The target was a PIN domain-containing protein from Cyanophyceae.

Target sequence: MITDKVVIDSSVAIKWFIAQDYSLEANKILDAYQSQEITLIAPDLIYAEIGNIVWKIQRFQGLTNQDAEMIIDLFQQIQLKIFPADELLKDAYQFAVNYQRTVYDSLYLALSIRENCKFITADAKLYNAIYPKIQNIQLIKDWI

Starting minibinder sequence: MKRILEINLDIDKKGRHFLIVRLEDDDEKNLRKVAREVLKIFKKYAKKSSIKQESEGVLSAEVDPEDSSKVVRKIMSAAKKNGYRQQFSIIKPN

A model of the two together, with the target as the first chain:
Amino acid sequence: MITDKVVIDSSVAIKWFIAQDYSLEANKILDAYQSQEITLIAPDLIYAEIGNIVWKIQRFQGLTNQDAEMIIDLFQQIQLKIFPADELLKDAYQFAVNYQRTVYDSLYLALSIRENCKFITADAKLYNAIYPKIQNIQLIKDWI
Amino acid sequence: MKRILEINLDIDKKGRHFLIVRLEDDDEKNLRKVAREVLKIFKKYAKKSSIKQESEGVLSAEVDPEDSSKVVRKIMSAAKKNGYRQQFSIIKPN
Repeated sequence: MITDKVVIDSSVAIKWFIAQDYSLEANKILDAYQSQEITLIAPDLIYAEIGNIVWKIQRFQGLTNQDAEMIIDLFQQIQLKIFPADELLKDAYQFAVNYQRTVYDSLYLALSIRENCKFITADAKLYNAIYPKIQNIQLIKDWI
Repeated sequence: MKRILEINLDIDKKGRHFLIVRLEDDDEKNLRKVAREVLKIFKKYAKKSSIKQESEGVLSAEVDPEDSSKVVRKIMSAAKKNGYRQQFSIIKPN
């Protein structure tokens, strides 16, 4: 049977590969995925976002090419269920207008609402702008 | 059955790469089997004088930065064959 779905964004996914605040909580999500308790879903935008985060870390904090490539490869091995941005675009645009957030952020919101599931983020500014008007959003620090 | 491999790649301020491998497994025989595989990988690819085993399931070694990805993948493969779920992260200096 289909497992529970959880939308994640790059702010959560990067914590799996770069030790940061709340990496322990992010690893609980990874463990739940690996034990087949949840399915991870995201807009296809997440790949560009992870790539850009890794690139910035390499540029400003000194990763080798091999270490950066390893993070990209390991992320690609996670079997995210990916939703094309063009399928989400109209809903995301409406959320961006209604909540004065970027279309980029709004893709994740639109997906979580469409799929009737939680959107887990580490972006407190996004969370505070949306909650409690949209209750699907949850901060990673509160993941149990 | 809970079997977890955690690998941390600790990069110091001089750019040296240290792998820290933590195995969690209720089956002590399976844990020892995977730990022996990790030791074999470290002995082949890591700086031999740096190899440490703090406990049956906690091992570490310094690796050449150009080899770190290869070593990590080999450890992950060995653990996956033995039923481990896997976590990997890089730790940078402050």

All structures and effects described here were computed by a predictive model, not measured, and real binding may differ.

## Variant 1: R73G

The substitution R73G was expected to reduce affinity. In the binder's second helix, R73 had formed a salt bridge with target D73, whereas glycine kept no stable contact. Losing a side chain that reached the target probably explained the decline, and the flexibility of glycine may also have weakened the helix.

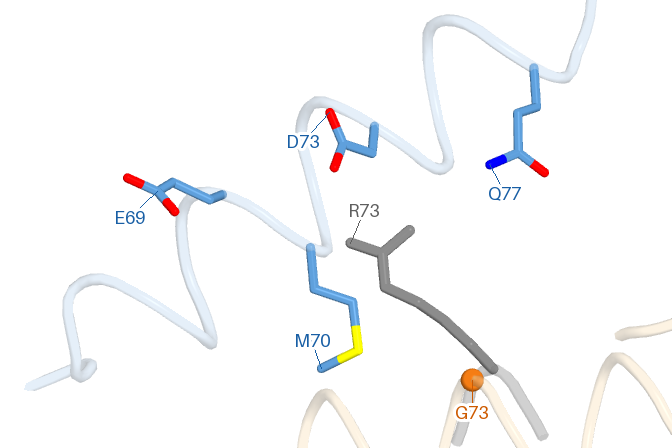
R73G is shown near target E69, M70, D73 and Q77, with the old side chain in gray, the new one in orange and target residues in blue. Throughout, dashed lines are the polar contacts of just the one model drawn; only those that persist from model to model count as bonds in the text.

## Variant 2: R85E and Q87L

With R85E and Q87L together, computed binding went down sharply. Both positions lay in the binder's fifth strand, where R85 had formed a salt bridge with target D31 and rested against Q34 and S35, and Q87 had contacted target N27. Each new side chain only grazed target Q34.

The binder also shifted, and its I91 replaced I90 in backbone pairing with target F17. A negative charge near target D31 may have been repelled, but the effects of the two substitutions could not be separated.

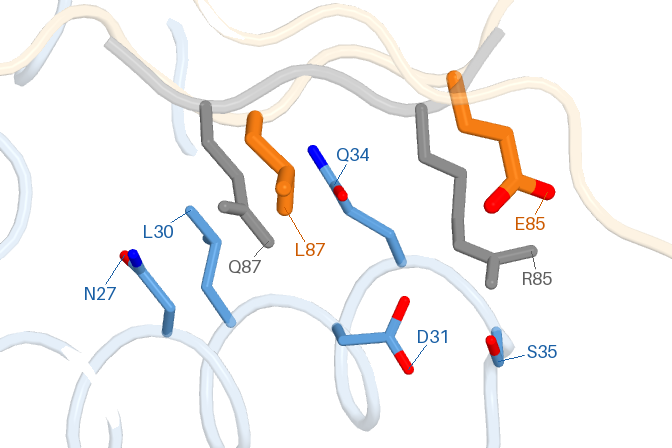
R85E and Q87L are shown with target N27, L30, D31, Q34 and S35.

## Variant 3: F88L and I90M

The pair F88L and I90M was inferior to the parent sequence by the score. In the fifth strand, F88 had packed against target M70 and L74, while I90 had made backbone hydrogen bonds with target F17 and A19 and nestled among I18, L63 and I71. Binder L88 met target L30 instead, and M90 made only glancing contacts.

Binder I91 took over the backbone bonds, and K92 lost hold of target Q61. This suggested that the strand had slipped into a less favorable register, though neither substitution could be singled out as the cause.

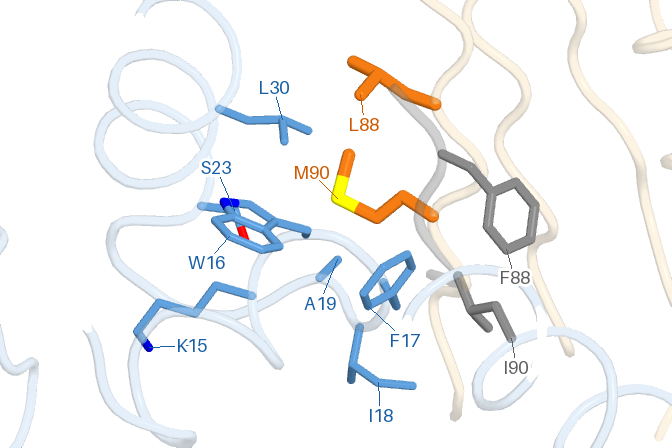
I90M and F88L are shown with target K15, W16, F17, I18, A19, S23 and L30.

## Variant 4: Q86F

Q86F left computed binding essentially unchanged. This fifth-strand position held target Q34 through a backbone hydrogen bond, which phenylalanine retained. A contact of that kind need not depend on the side chain, which probably explained the tolerance. The substitution was not kept.

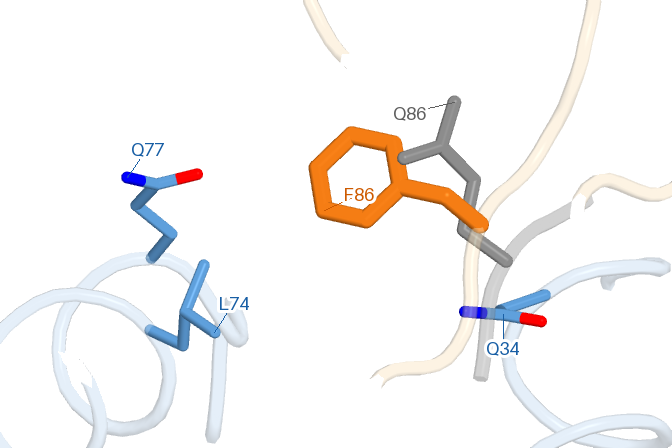
Q86F is shown with target Q34, L74 and Q77.

## Variant 5: I90A

I90A was predicted to destabilize the complex severely. The model could no longer place the binder reliably, so no new contacts could be assigned. Alanine can make the same backbone bonds as isoleucine, but its methyl group cannot fill the same space among target I18, L63 and I71. That hydrophobic packing therefore appeared important for anchoring the strand.

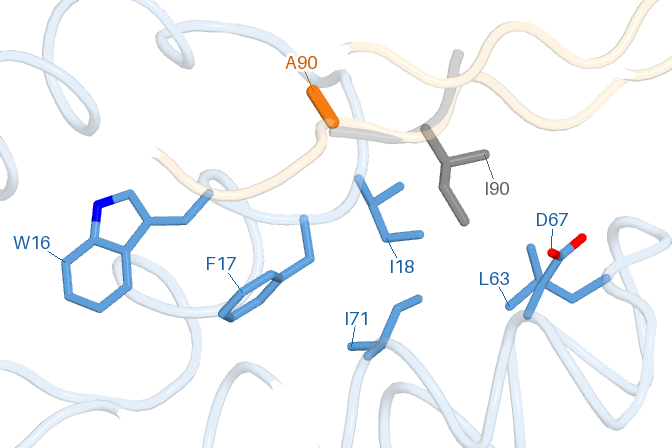
I90A is shown with target W16, F17, I18, L63, D67 and I71.

## Variant 6: V72A and F88I

Combining V72A with F88I was expected to reduce affinity greatly. Again, no dependable binding arrangement emerged. In the parent sequence, V72 from the second helix and F88 from the fifth strand had both packed against target M70, with F88 also reaching L74. Shrinking both side chains may have left this hydrophobic patch poorly covered, although their separate contributions were unknown.

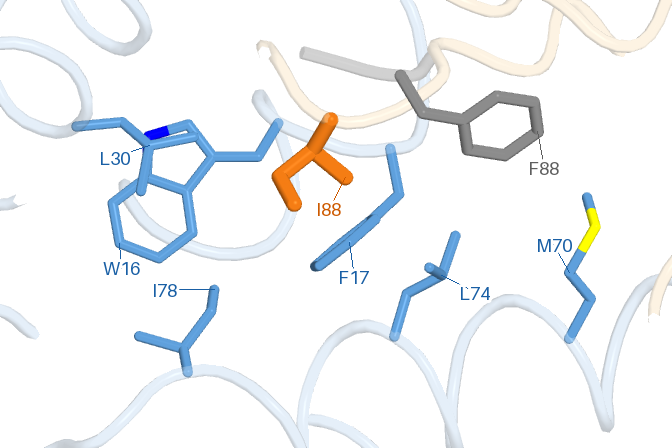
F88I is shown with target W16, F17, L30, M70, L74 and I78.

## Variant 7: S89Q

Computed binding went up with S89Q. The serine, in the fifth strand, had only contacted target F17. Glutamine kept that contact, added packing against target A19, and formed hydrogen bonds with target S23 and the backbone of K15. Its longer side chain, ending in an amide that can both donate and accept hydrogen bonds, apparently reached partners that serine could not. This variant became the parent sequence.

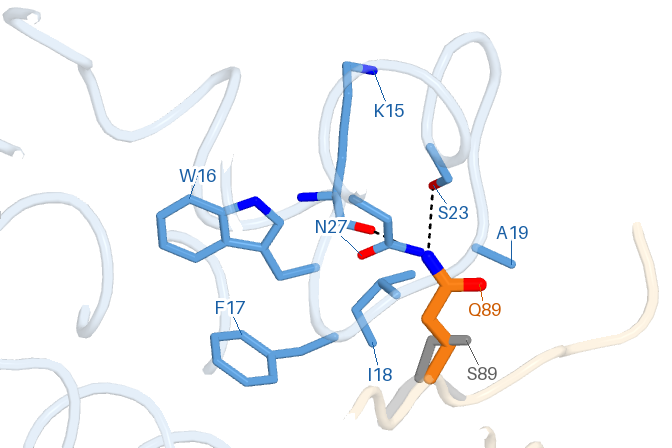
S89Q is shown with target K15, W16, F17, I18, A19, S23 and N27.

## Variant 8: Q86F

Introduced into the new parent sequence, Q86F again made no appreciable difference to predicted affinity. The backbone hydrogen bond to target Q34 persisted, and the aromatic ring added no contact. Binder Q86 was retained.

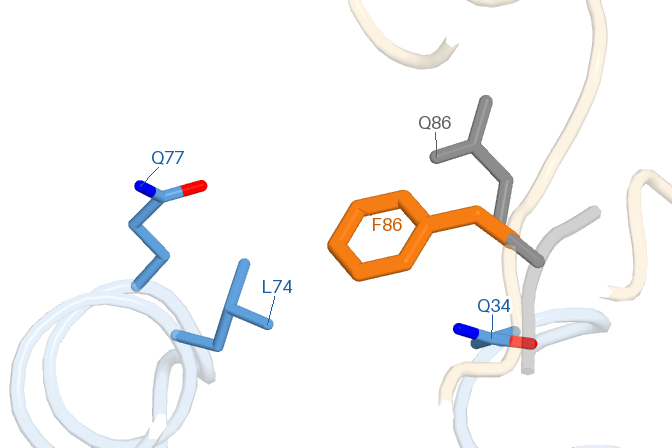
Q86F is shown with target Q34, L74 and Q77.

## Variant 9: F88L

F88L on its own was predicted to destabilize the complex. Leucine still packed against target M70 and L74, but the neighboring binder residue, Q89, lost its contact with target F17. The broader phenylalanine ring may have covered the patch more fully and held the strand in a better position. Hydrophobic character alone did not appear sufficient here.

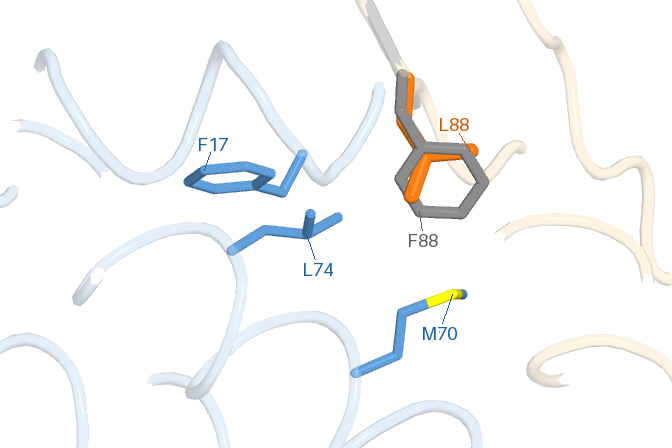
F88L is shown with target F17, M70 and L74.

## Variant 10: K92L

K92L was superior to the parent sequence by the score. In the loop after the fifth strand, the lysine had lain against target Q61 and formed hydrogen bonds with the backbone of Q61 and G62. Leucine gave up those bonds but packed against target I18, Q61 and L63. Because binder I90 also contacted I18 and L63, the gain probably came from extending an existing hydrophobic cluster. The substitution was carried forward.

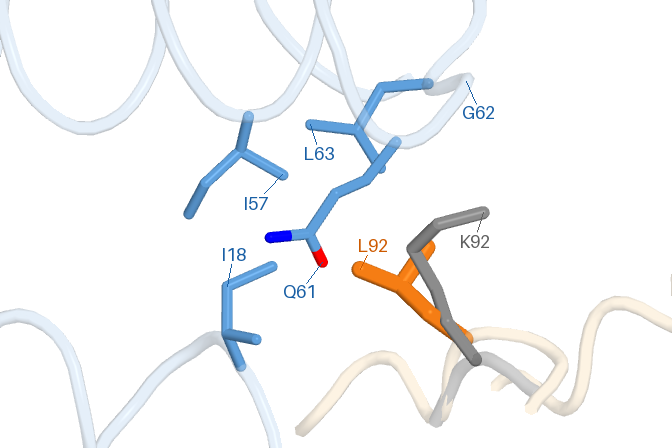
K92L is shown with target I18, I57, Q61, G62 and L63.

## Variant 11: I91V

Predicted affinity held steady with I91V. In the fifth strand, isoleucine had only brushed target A19, and valine packed against it more closely. Meanwhile, binder L92 lost its contact with target L63, so these small changes may have offset each other. The parent sequence was kept.

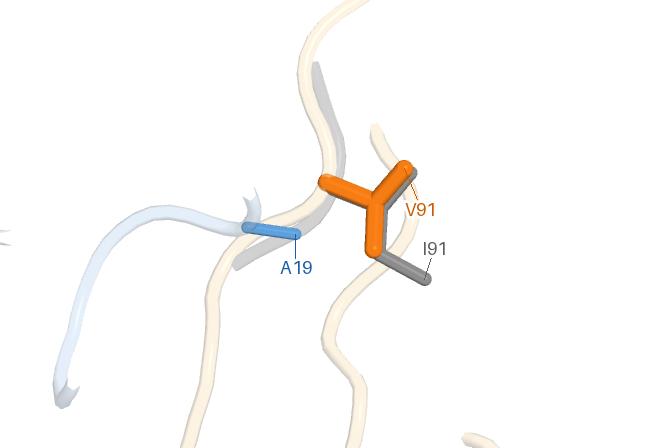
I91V is shown beside target A19.

## Variant 12: R73Y and R85L

Together, R73Y and R85L were expected to enhance affinity substantially. In the second helix, tyrosine replaced the salt bridge to target D73 with a hydrogen bond and added packing against target M70 and L74. In the fifth strand, leucine stayed against target D31 and Q34 but gave up the salt bridge to D31 and the contact with S35.

Elsewhere, binder K2 gained a salt bridge with target E37, Q87 gained a hydrogen bond with target D31, and Q89 lost contact with target A19. Tyrosine plausibly suited a site where a hydrophobic patch bordered an acidic residue, but the gain could be credited only to the pair. Both substitutions entered the parent sequence.

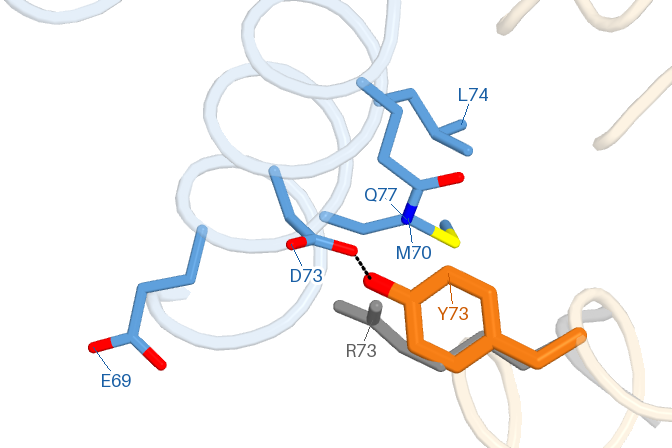
R73Y is shown with target E69, M70, D73, L74 and Q77.

## Variant 13: L85Y and Q89E

L85Y combined with Q89E drove computed binding down steeply. Binder Y85 contacted target Q34 and S35 but no longer D31. Binder E89 kept the hydrogen bond to target S23 and touched A19, but lost both the packing on F17 and the bond to the K15 backbone. Unlike glutamine, charged glutamate cannot donate a hydrogen bond to a backbone carbonyl. This may have contributed, although the bulkier residue at position 85 could also have been responsible.

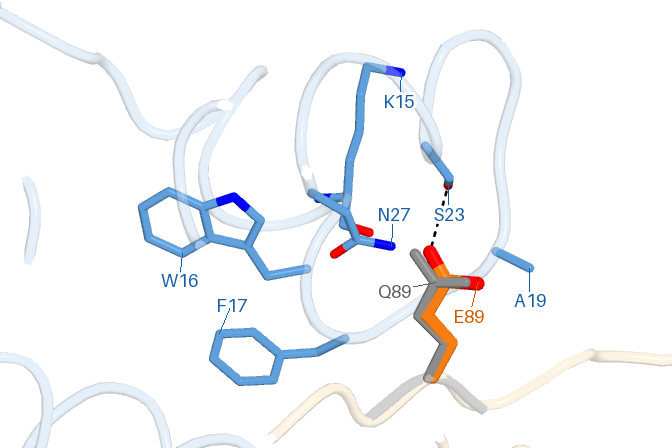
Q89E is shown with target K15, W16, F17, A19, S23 and N27.

## Variant 14: H17K

H17K was on a par with the parent sequence by the score. In the binder's second strand, a hydrogen bond to target D67 became a salt bridge, and binder P65, S68 and S69 gained hydrogen bonds with target Q66. The contacts did not explain why these additions brought no benefit. Histidine was retained.

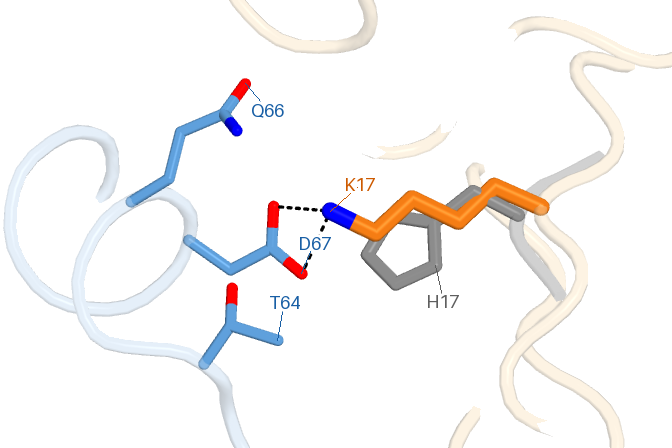
H17K is shown with target T64, Q66 and D67.

## Variant 15: Q86D and Q89Y

The substitutions Q86D and Q89Y were predicted to destabilize the complex strongly. Binder D86 preserved the backbone bond to target Q34. Binder Y89 lay against target W16 and lost the contacts that glutamine had made with K15, F17 and S23. The salt bridge from binder K2 to target E37 and the packing of L85 on target D31 also disappeared. Tyrosine may have been too bulky for this polar site, though a penalty from the new charge at position 86 could not be excluded.

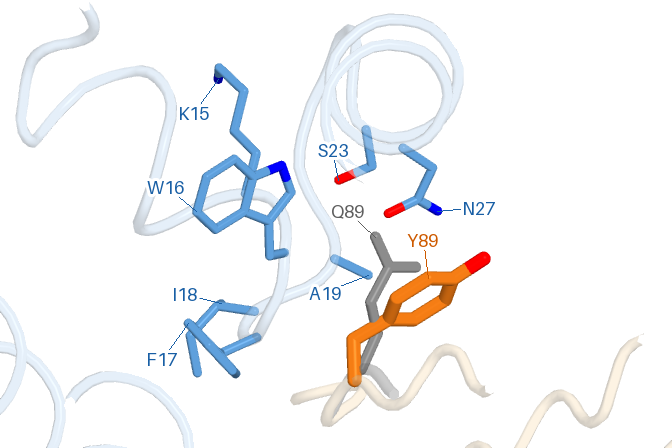
Q89Y is shown with target K15, W16, F17, I18, A19, S23 and N27.

## Variant 16: S69K

S69K had no clear effect on computed binding. The second-helix position still packed against target M70, and lysine added salt bridges with target E69 and D73. Surface charge pairs often yield little because they replace favorable interactions with water, which may have been the case here. The substitution was not adopted.

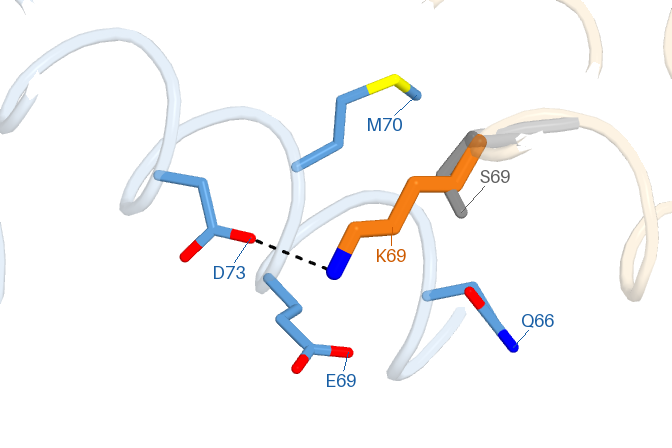
S69K is shown with target Q66, E69, M70 and D73.

## Variant 17: E66D and L92M

With E66D and L92M, expected affinity remained about the same. In the second helix, a marginal contact with target Q66 became a backbone hydrogen bond. Binder M92 retained the packing against target I18, Q61 and L63 and also reached I57. This was consistent with the site accepting either hydrophobic side chain, although methionine was not tested alone. Neither substitution was kept.

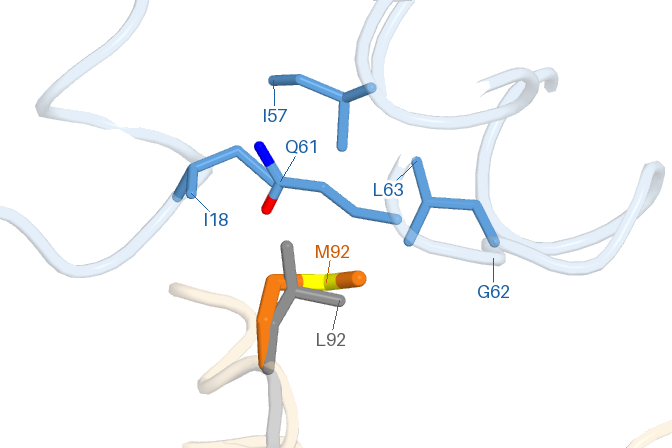
L92M is shown with target I18, I57, Q61, G62 and L63.

## Variant 18: E66K

The charge reversal E66K was neutral by the score. Both glutamate and lysine made only faint contact with target Q66, suggesting that this binder side chain lay at the margin of the interface. The parent sequence was unchanged.

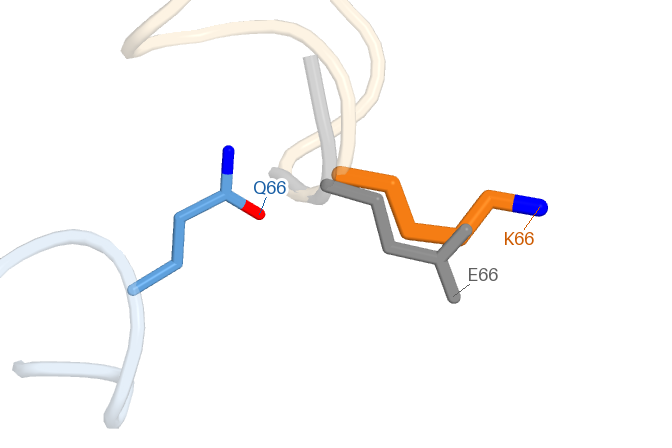
E66K is shown beside target Q66.

## Final design and interface preferences

Variant 12 was the best design overall and carried R73Y, R85L, S89Q and K92L. Its computed binding was far above that of the starting design, and its interface was predicted with confidence.

Final sequence: MKRILEINLDIDKKGRHFLIVRLEDDDEKNLRKVAREVLKIFKKYAKKSSIKQESEGVLSAEVDPEDSSKVVYKIMSAAKKNGYLQQFQIILPN

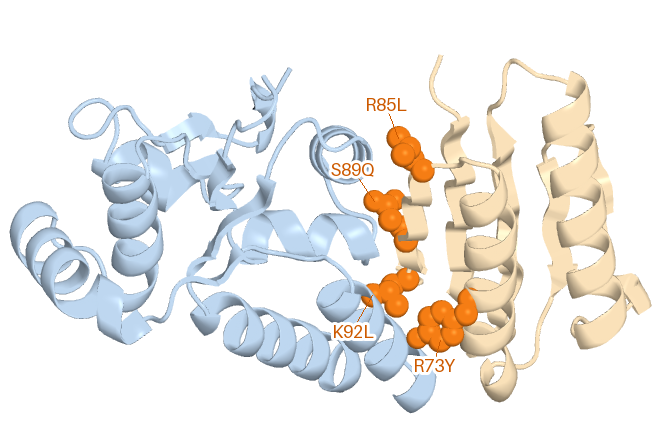
The final complex is shown with the target in pale blue, the binder in pale orange and the side chains that differ from the start as orange spheres.

The predictions favored a binder strand paired through its backbone with target F17 and A19 and anchored by hydrophobic side chains. Isoleucine at binder position 90 and leucine, or possibly methionine, at 92 suited the surface around target I18, L63 and I71. Binder F88, V72, M76 and Y73 covered target M70 and L74, with the tyrosine favored in combination with L85. Among polar contacts, the predictions favored a neutral amide at binder position 89 to link target K15 and S23. Binder H17 and S68 supplied hydrogen bonds to target D67, Q87 bonded with target D31, and K2 paired with target E37.

The predictions argued against smaller side chains at binder positions 88 and 90 and against glycine at 73. Glutamate or tyrosine at 85 or 89 appeared only in strongly disfavored pairs, so these warranted caution without being individually implicated. Conservative change at 91, phenylalanine at 86 and lysine at 17, 66 or 69 offered no predicted advantage. Overall, close hydrophobic packing and well-placed hydrogen bonds were favored over simply adding salt bridges.